The target is a bacterial protein with a NifU C-terminal domain, a fold associated with iron-sulfur cluster assembly.

Target sequence: MAIARRVEEALSDVRRALVADGYELAVQDLPGGTLRIQIEAGPQACAECLVPKEVMLEILRASLDGLFHVGTLELLYPGDVSQMNGGDHA

The starting design is a helical minibinder of 83 residues: SNEREEEELEILREIIRGLKRLSERDSREIREFVEEILQDEEGREFIVRHPSAIKFILRVMIKDEEVLRYAIEKIERFIRRNQ

A model of the two together, with the target as the first chain:
């Protein structure tokens, strides 16, 4: 299961663009074929720069297109992780 | 209601996939694709409604810095003229 390296390479451009806007991107390969991508705001994050979550999902899907198998893509935005009970359940 | 969201997402997918397909090709083809988006009514409407999204997509999908600068300038000029 060394898909993590291919995912990191596929997401390098997204990560670079997010870092420029003050965000961090973390990737977790979860059991059951779920790839969890967490976007967290850094101290200099530009809130108005962050595209709507649904747009980001399409960008991520396109970036990961063609990888062997990415079953479910779970995207967490800053509000999803830092708030109680605000996150999605997979 | 959800049909509009799906149509907008399809336009988004077409733009993203087009840029990704061209990402390893000649810079001329990428510039031409950006021009095609601006000549298409659905493309123009998407840009006007989602200016931050289109610019972010360009920054992700276009690797050549000169081509990216060209594309961003074209988009920003269009946005100014059309709100």
């Amino acid at each position: 299961m060394a898909i993590a390296r291919r995912v990191e390479e596929a997401l390098s451009d997204v990560r670079r663009a997010l870092v420029a806007d003050g965000y961090e991107l973390a990737v977790q390969d979860l059991p059951g074929g779920t790839l969890r991508i967490q976007i967290e705001a850094g101290p200099q994050a530009c809130a108005e720069c962050l595209v709507p979550k649904e747009v980001m999902l399409e960008i991520l899907r396109a970036s990961l297109d063609g990888l062997f198998h990415v079953g479910t893509l779970e995207l967490l935005y800053p509000g999803d992780v830092s708030q109680m009970n605000g996150g999605d359940h997979a | 209601s959800n049909e509009r969201e799906e149509e907008e997402l399809e336009i988004l997918r077409e733009i993203i996939r087009g840029l990704k397909r061209l990402s390893e090709r000649d810079s001329r083809e990428i510039r031409e694709f950006v021009e095609e988006i601006l000549q298409d009514e659905e493309g123009r409407e998407f840009i006007v409604r989602h200016p931050s999204a289109i610019k972010f997509i360009l920054r992700v999908m276009i690797k050549d810095e000169e081509v990216l600068r060209y594309a961003i300038e074209k988009i920003e000029r269009f946005i100014r003229r059309n709100q």

The site is mostly helical. It includes the target's nonpolar V14, A17, L18, V51, V55, M56, I59 and A62, along with the acidic D13, D21, E48, E54, E58 and D65. The binder meets it with helices 1 and 4.

All structures and outcomes here are computed, so a ranking is a prediction of binding and never a measurement. Every substitution is in the binder, and each mutant is compared with the parent sequence, the best design up to that point.

## Mutant 1: I16Y

I16, on helix 1, rests against the target's E58, I59 and A62. What happens when it becomes tyrosine?

The mutant ranks far lower. Y16 keeps E58 and I59 but loses A62, and the binder's F56 and I57 both lose the target's I59. Helix 1 picks up contacts with the target's P52 and E54, suggesting that the bulky ring shifts the binder out of its fit.

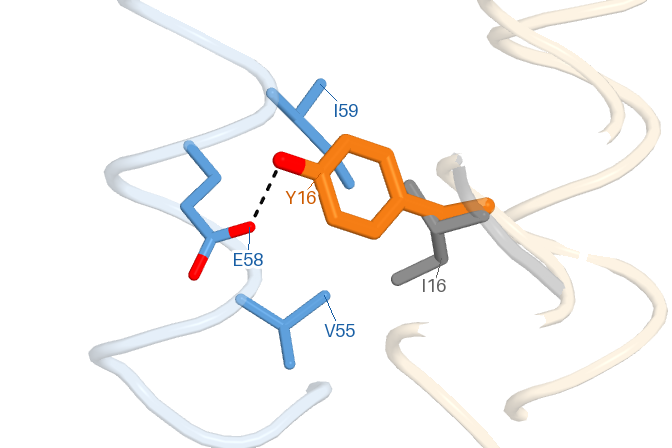
I16Y beside target V55, E58 and I59, with the old binder laid onto the new pose, the old side chain gray, the new one orange and target residues blue. Each close-up shows one of several predicted models, with close polar atoms joined by dashes; the text goes by what most predictions agree on, which may be fewer bonds.

## Mutant 2: K63N

K63, in a binder loop, forms a salt bridge with the target's D13. How does a neutral asparagine fare?

The ranking is about the same, and the parent sequence stays. N63 only grazes D13. The bridge seems to contribute little, as is common for charge pairs exposed to water.

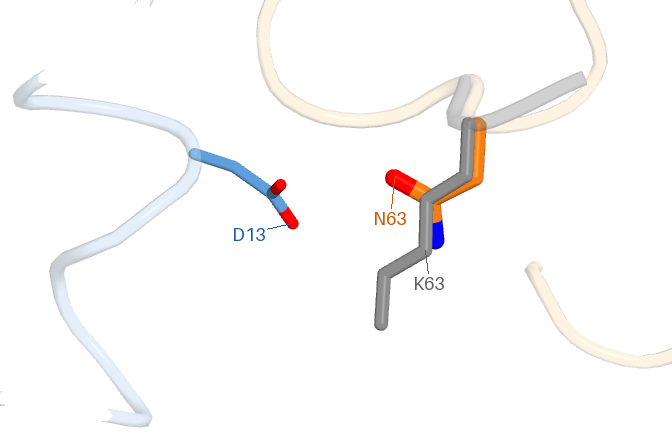
K63N with target D13.

## Mutant 3: F56W and M61Q

On helix 4, F56 nestles among the target's A17, L18, V51, M56 and I59, while M61 brushes I59 and A62. What do tryptophan and glutamine do here?

Together they rank lower. W56 keeps the nonpolar contacts and adds a hydrogen bond to the target's D21, while Q61 makes no lasting contact. The larger ring may fit less well, or glutamine may be too polar for its surroundings, but the effects cannot be separated.

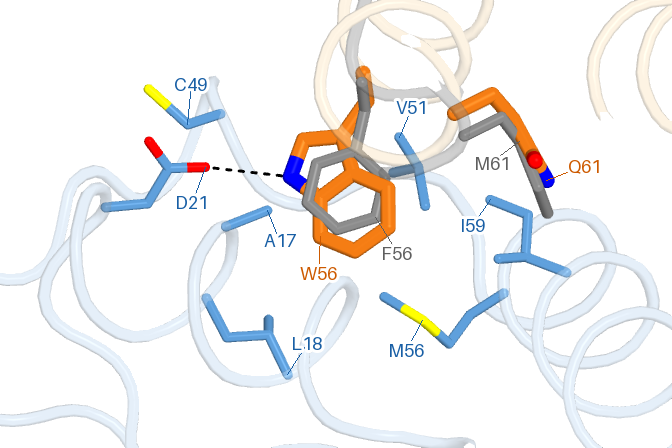
F56W and M61Q with target A17, L18, D21, V51, M56 and I59.

## Mutant 4: I16T and V60I

I16 meets the target's E58, I59 and A62, and V60 on helix 4 meets D13 and V14. What if the first shrinks and the second grows?

This pair ranks far lower. T16 falls out of contact, and the binder's R13 no longer lies against the target's E58, although I60 additionally reaches I59. Small, polar threonine plausibly leaves a nonpolar patch uncovered, but V60I may share the cost.

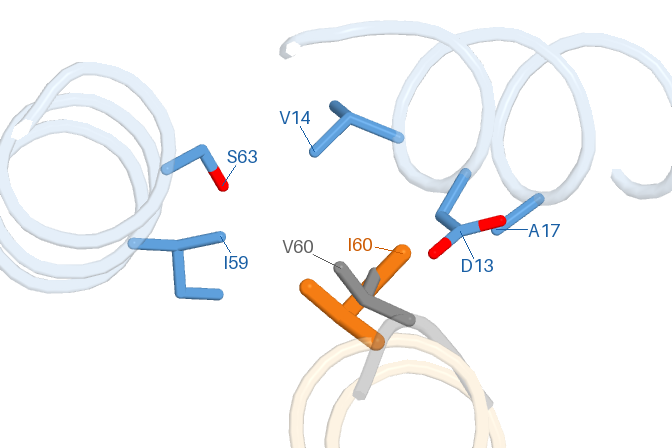
V60I with target D13, V14 and I59.

## Mutant 5: F56W and R59M

F56 occupies the pocket around the target's L18 and M56. R59, on helix 4, bridges to the target's D21 and hydrogen bonds to the backbone of A17. How do tryptophan and methionine compare?

The result ranks far lower. W56 touches the same pocket residues, this time without bonding to D21, and M59 has no stable partner. Tryptophan appears in two losing mutants, which casts suspicion on it without isolating it.

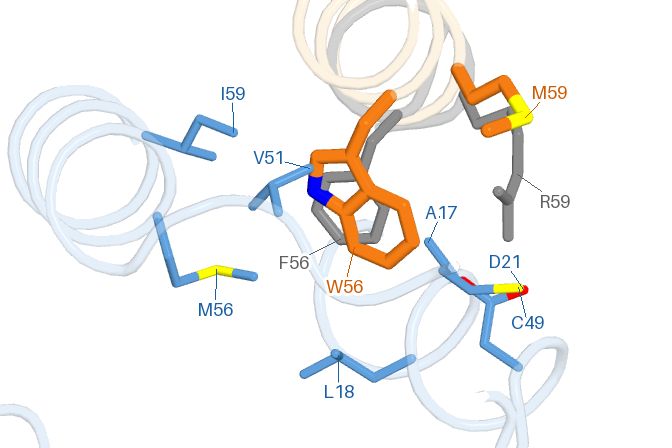
F56W and R59M with target A17, L18, D21, V51 and M56.

## Mutant 6: I30L and S52Y

I30, on helix 2, has no regular contact with the target, and S52, on helix 4, skims the target's E48 and V51. Where do leucine and tyrosine place the design?

It ranks higher and becomes the parent sequence. Y52 lies against the target's C49, while L30 remains off the interface. A ring probably covers this edge better than serine, though an effect of L30 on the binder's fold cannot be excluded.

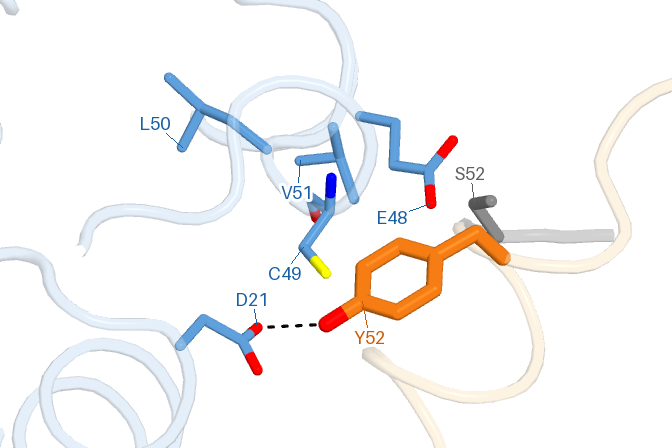
S52Y with target E48, C49 and V51.

## Mutant 7: V60I

V60 sits against the target's D13 and V14. What does one extra carbon do on its own?

The mutant ranks lower. I60 touches the same residues, so the contacts do not explain the drop. The space may simply suit valine's size.

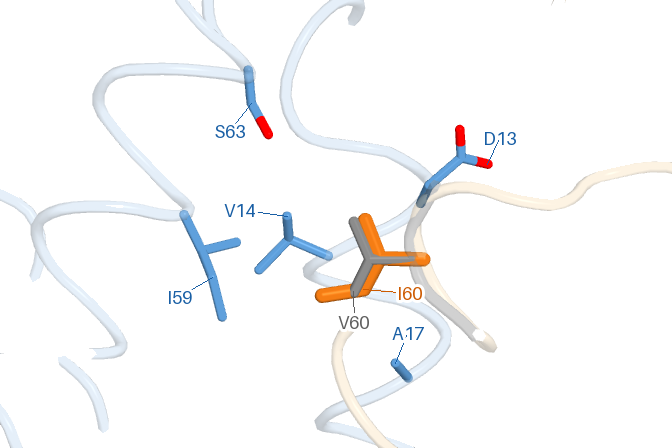
V60I with target D13, V14, A17 and I59.

## Mutant 8: Y52R and A53L

Y52 leans on the target's C49, and its neighbor A53 lightly meets V51 and V55. What follows from arginine and leucine?

The design ranks far lower. R52 only brushes the target's E48, while L53 presses on V51 and V55. Farther along helix 4, I57 loses the target's I59, and R59 loses its bond to the A17 backbone. Leucine may wedge the helix away, and losing the ring may also matter.

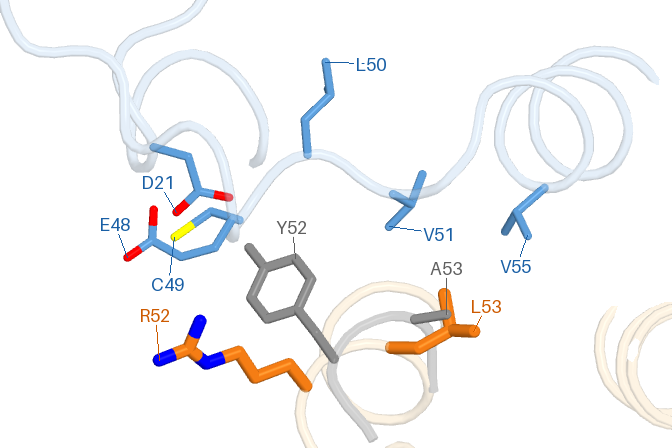
Y52R and A53L with target E48, C49, V51 and V55.

## Mutant 9: M61F

M61 makes glancing contact with the target's I59, A62 and S63. How does phenylalanine compare?

It ranks higher, and M61F joins the parent sequence. F61 settles against I59 and A62, and the binder's K20 gains a salt bridge with the target's D65. The broad, rigid ring likely covers a nonpolar surface that flexible methionine only skims.

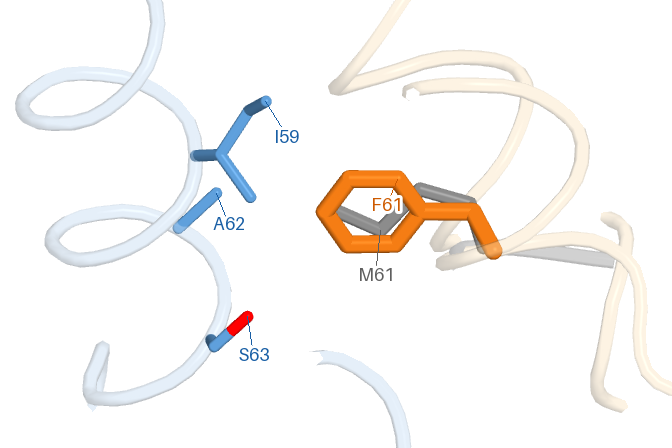
M61F with target I59, A62 and S63.

## Mutant 10: I16L and K20Y

I16 contacts the target's E58 and I59. K20, a turn along helix 1, touches A62, hydrogen bonds to its backbone and pairs with D65. What is the effect of leucine and tyrosine?

The combination ranks far lower. L16 keeps both partners, but Y20 only faintly contacts A62 and D65. Losing lysine's polar bonds is a plausible cause, although leucine's different branching could also hurt.

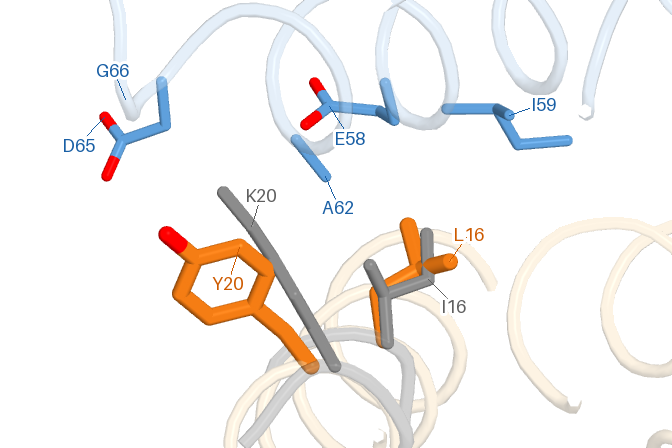
I16L and K20Y with target E58, I59, A62 and D65.

## Mutant 11: R59V

R59 hydrogen bonds with the target's R16 and A17 through backbone groups and forms a salt bridge with D21. How does valine fare?

The ranking hardly moves, so the parent sequence keeps R59. V59 rests on the target's A17, and the binder's I16 slips off E58. Arginine's bonds appear dispensable, or the new nonpolar contact offsets them. The lost bridge alone is therefore an unlikely explanation for mutant 5.

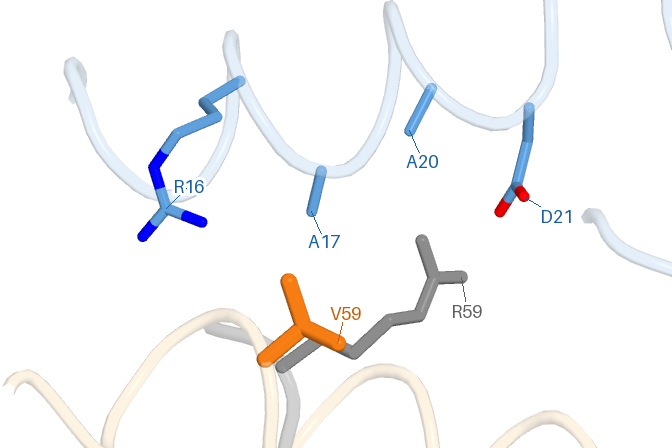
R59V with target R16, A17 and D21.

## Mutant 12: E5R and I57V

E5, on helix 1, lies near the like-charged E54 of the target, and I57, on helix 4, touches the target's I59. What comes of arginine and valine?

The mutant ranks higher, and both substitutions are carried forward. R5 lies along E54 and forms a salt bridge with it. V57 still meets I59, while the binder's I16 loses E58. Turning repulsion into attraction is the likeliest benefit, but neither substitution is tested alone.

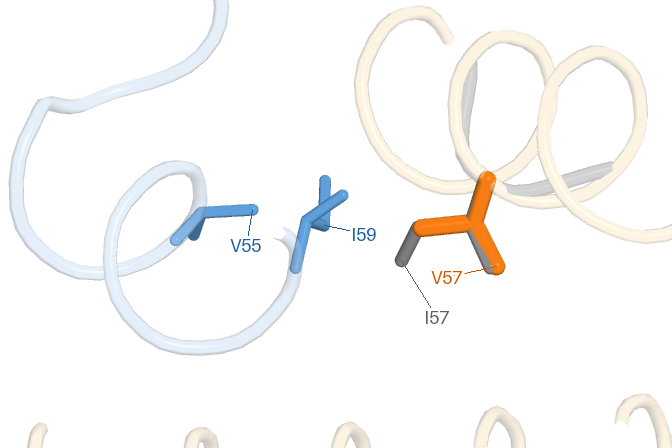
I57V with target V55 and I59.

## Mutant 13: Y52H

Y52 now covers the target's E48 and C49. What changes with histidine's smaller ring?

The two rank about level, and Y52 stays. H52 keeps E48 but gives up C49, suggesting that either ring serves and that touching C49 is not essential.

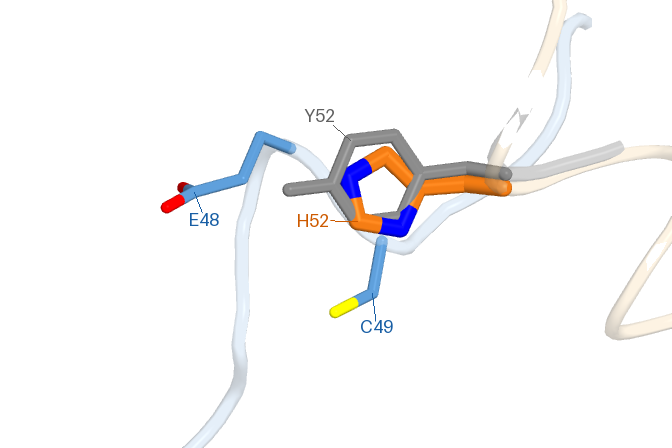
Y52H with target E48 and C49.

## Mutant 14: I16D and K20R

I16 touches the target's I59, and K20 engages A62 and D65. How does the design respond to aspartate and arginine?

It ranks far lower. The binder's placement becomes too uncertain for contacts to be read. K20R preserves the charge, whereas I16D would put an acid beside the target's nonpolar I59 and acidic E58, making it the likelier cause.

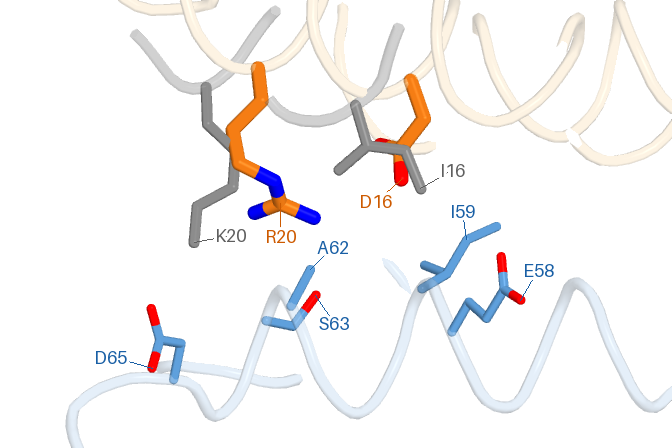
I16D and K20R with target E58, I59, A62 and D65.

## Mutant 15: L12K

L12, on helix 1, lies against the target's V55 and E58. What does lysine do among the nearby acids?

This mutant ranks lower. K12 keeps V55 and bridges to the target's E54, and the binder's I16 regains E58, but R5 no longer rests along E54. Lysine may compete with R5 while covering V55 less well than leucine.

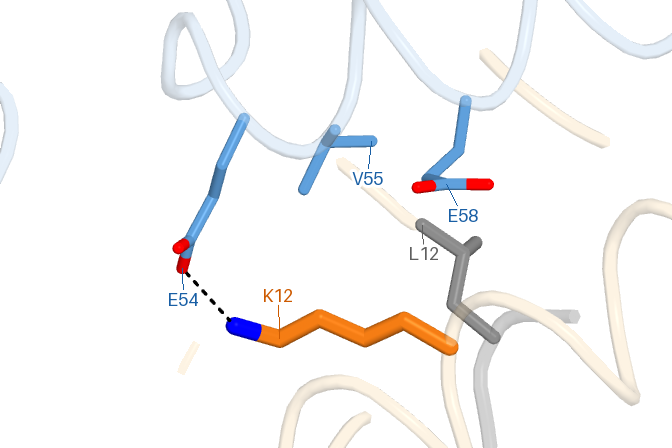
L12K with target E54, V55 and E58.

## Mutant 16: R5E and F61M

R5 pairs with the target's E54, and F61 covers I59 and A62. What happens when both return to their starting residues?

The design ranks lower. E5 has no lasting partner, M61 only skims the surface, and the binder's K20 no longer rests on the target's A62. This agrees with the earlier gains, though the share of each reversal is unknown.

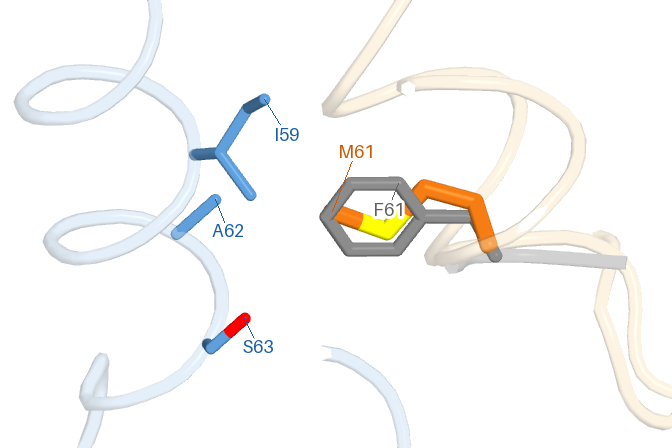
F61M with target I59, A62 and S63.

## Mutant 17: R13E and F61L

R13, on helix 1, lies against the target's E58 in a salt bridge, and F61 meets I59 and A62. Where do glutamate and leucine leave the design?

They leave it ranking far lower. E13 puts a negative charge beside E58, L61 loses touch with the target, and the binder's R5 no longer lies along E54. Repulsion and lost nonpolar coverage probably both contribute.

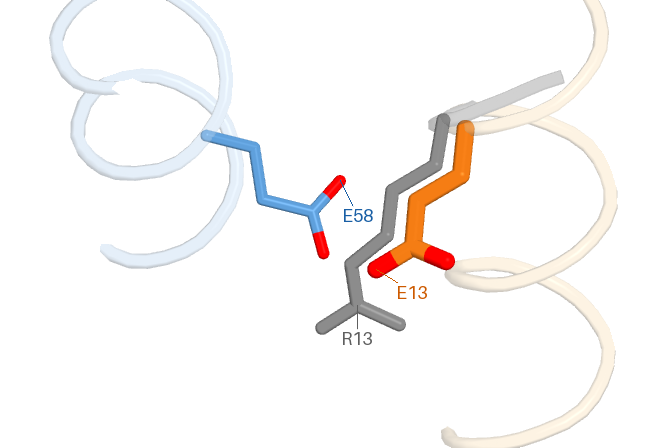
R13E with target E58.

## What the target wants

The best design is mutant 12, which carries E5R, I30L, S52Y, I57V and M61F. It ranks far higher than the start, and its interface is predicted with confidence.

Final sequence: SNERREEELEILREIIRGLKRLSERDSRELREFVEEILQDEEGREFIVRHPYAIKFVLRVFIKDEEVLRYAIEKIERFIRRNQ

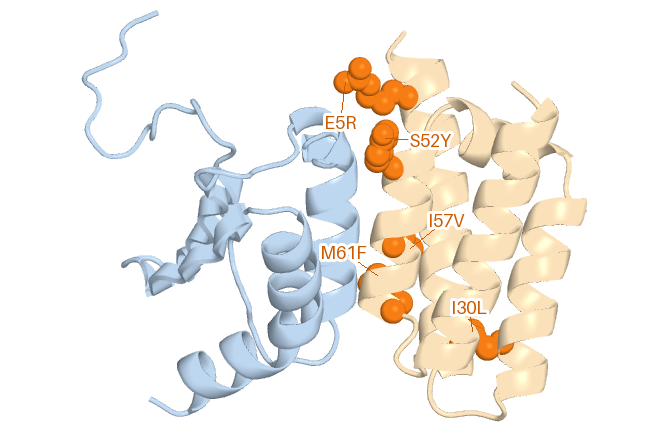
The final complex, with the target pale blue, the binder pale orange and side chains that differ from the start as orange spheres.

The predictions favor a closely fitted nonpolar center. The binder's I16, V57, V60 and F61 gather around the target's I59, L12 covers V55, and F56 fills the pocket by L18 and M56. Phenylalanine at binder position 61 is the clearest individual gain, and every mutant that replaces I16 ranks far lower.

Around that center, the predictions favor positive side chains on helix 1, with R5, R13 and K20 facing the target's E54, E58 and D65, though the evidence comes from paired substitutions. Tyrosine and histidine do about equally well at binder position 52, while the salt bridges from R59 and K63 appear optional.

The rankings argue against acids at binder positions 5, 13 and 16, lysine at 12, and extra bulk at 16 or 60. Larger side chains at 53 and 56 are also suspect, although neither is tested alone.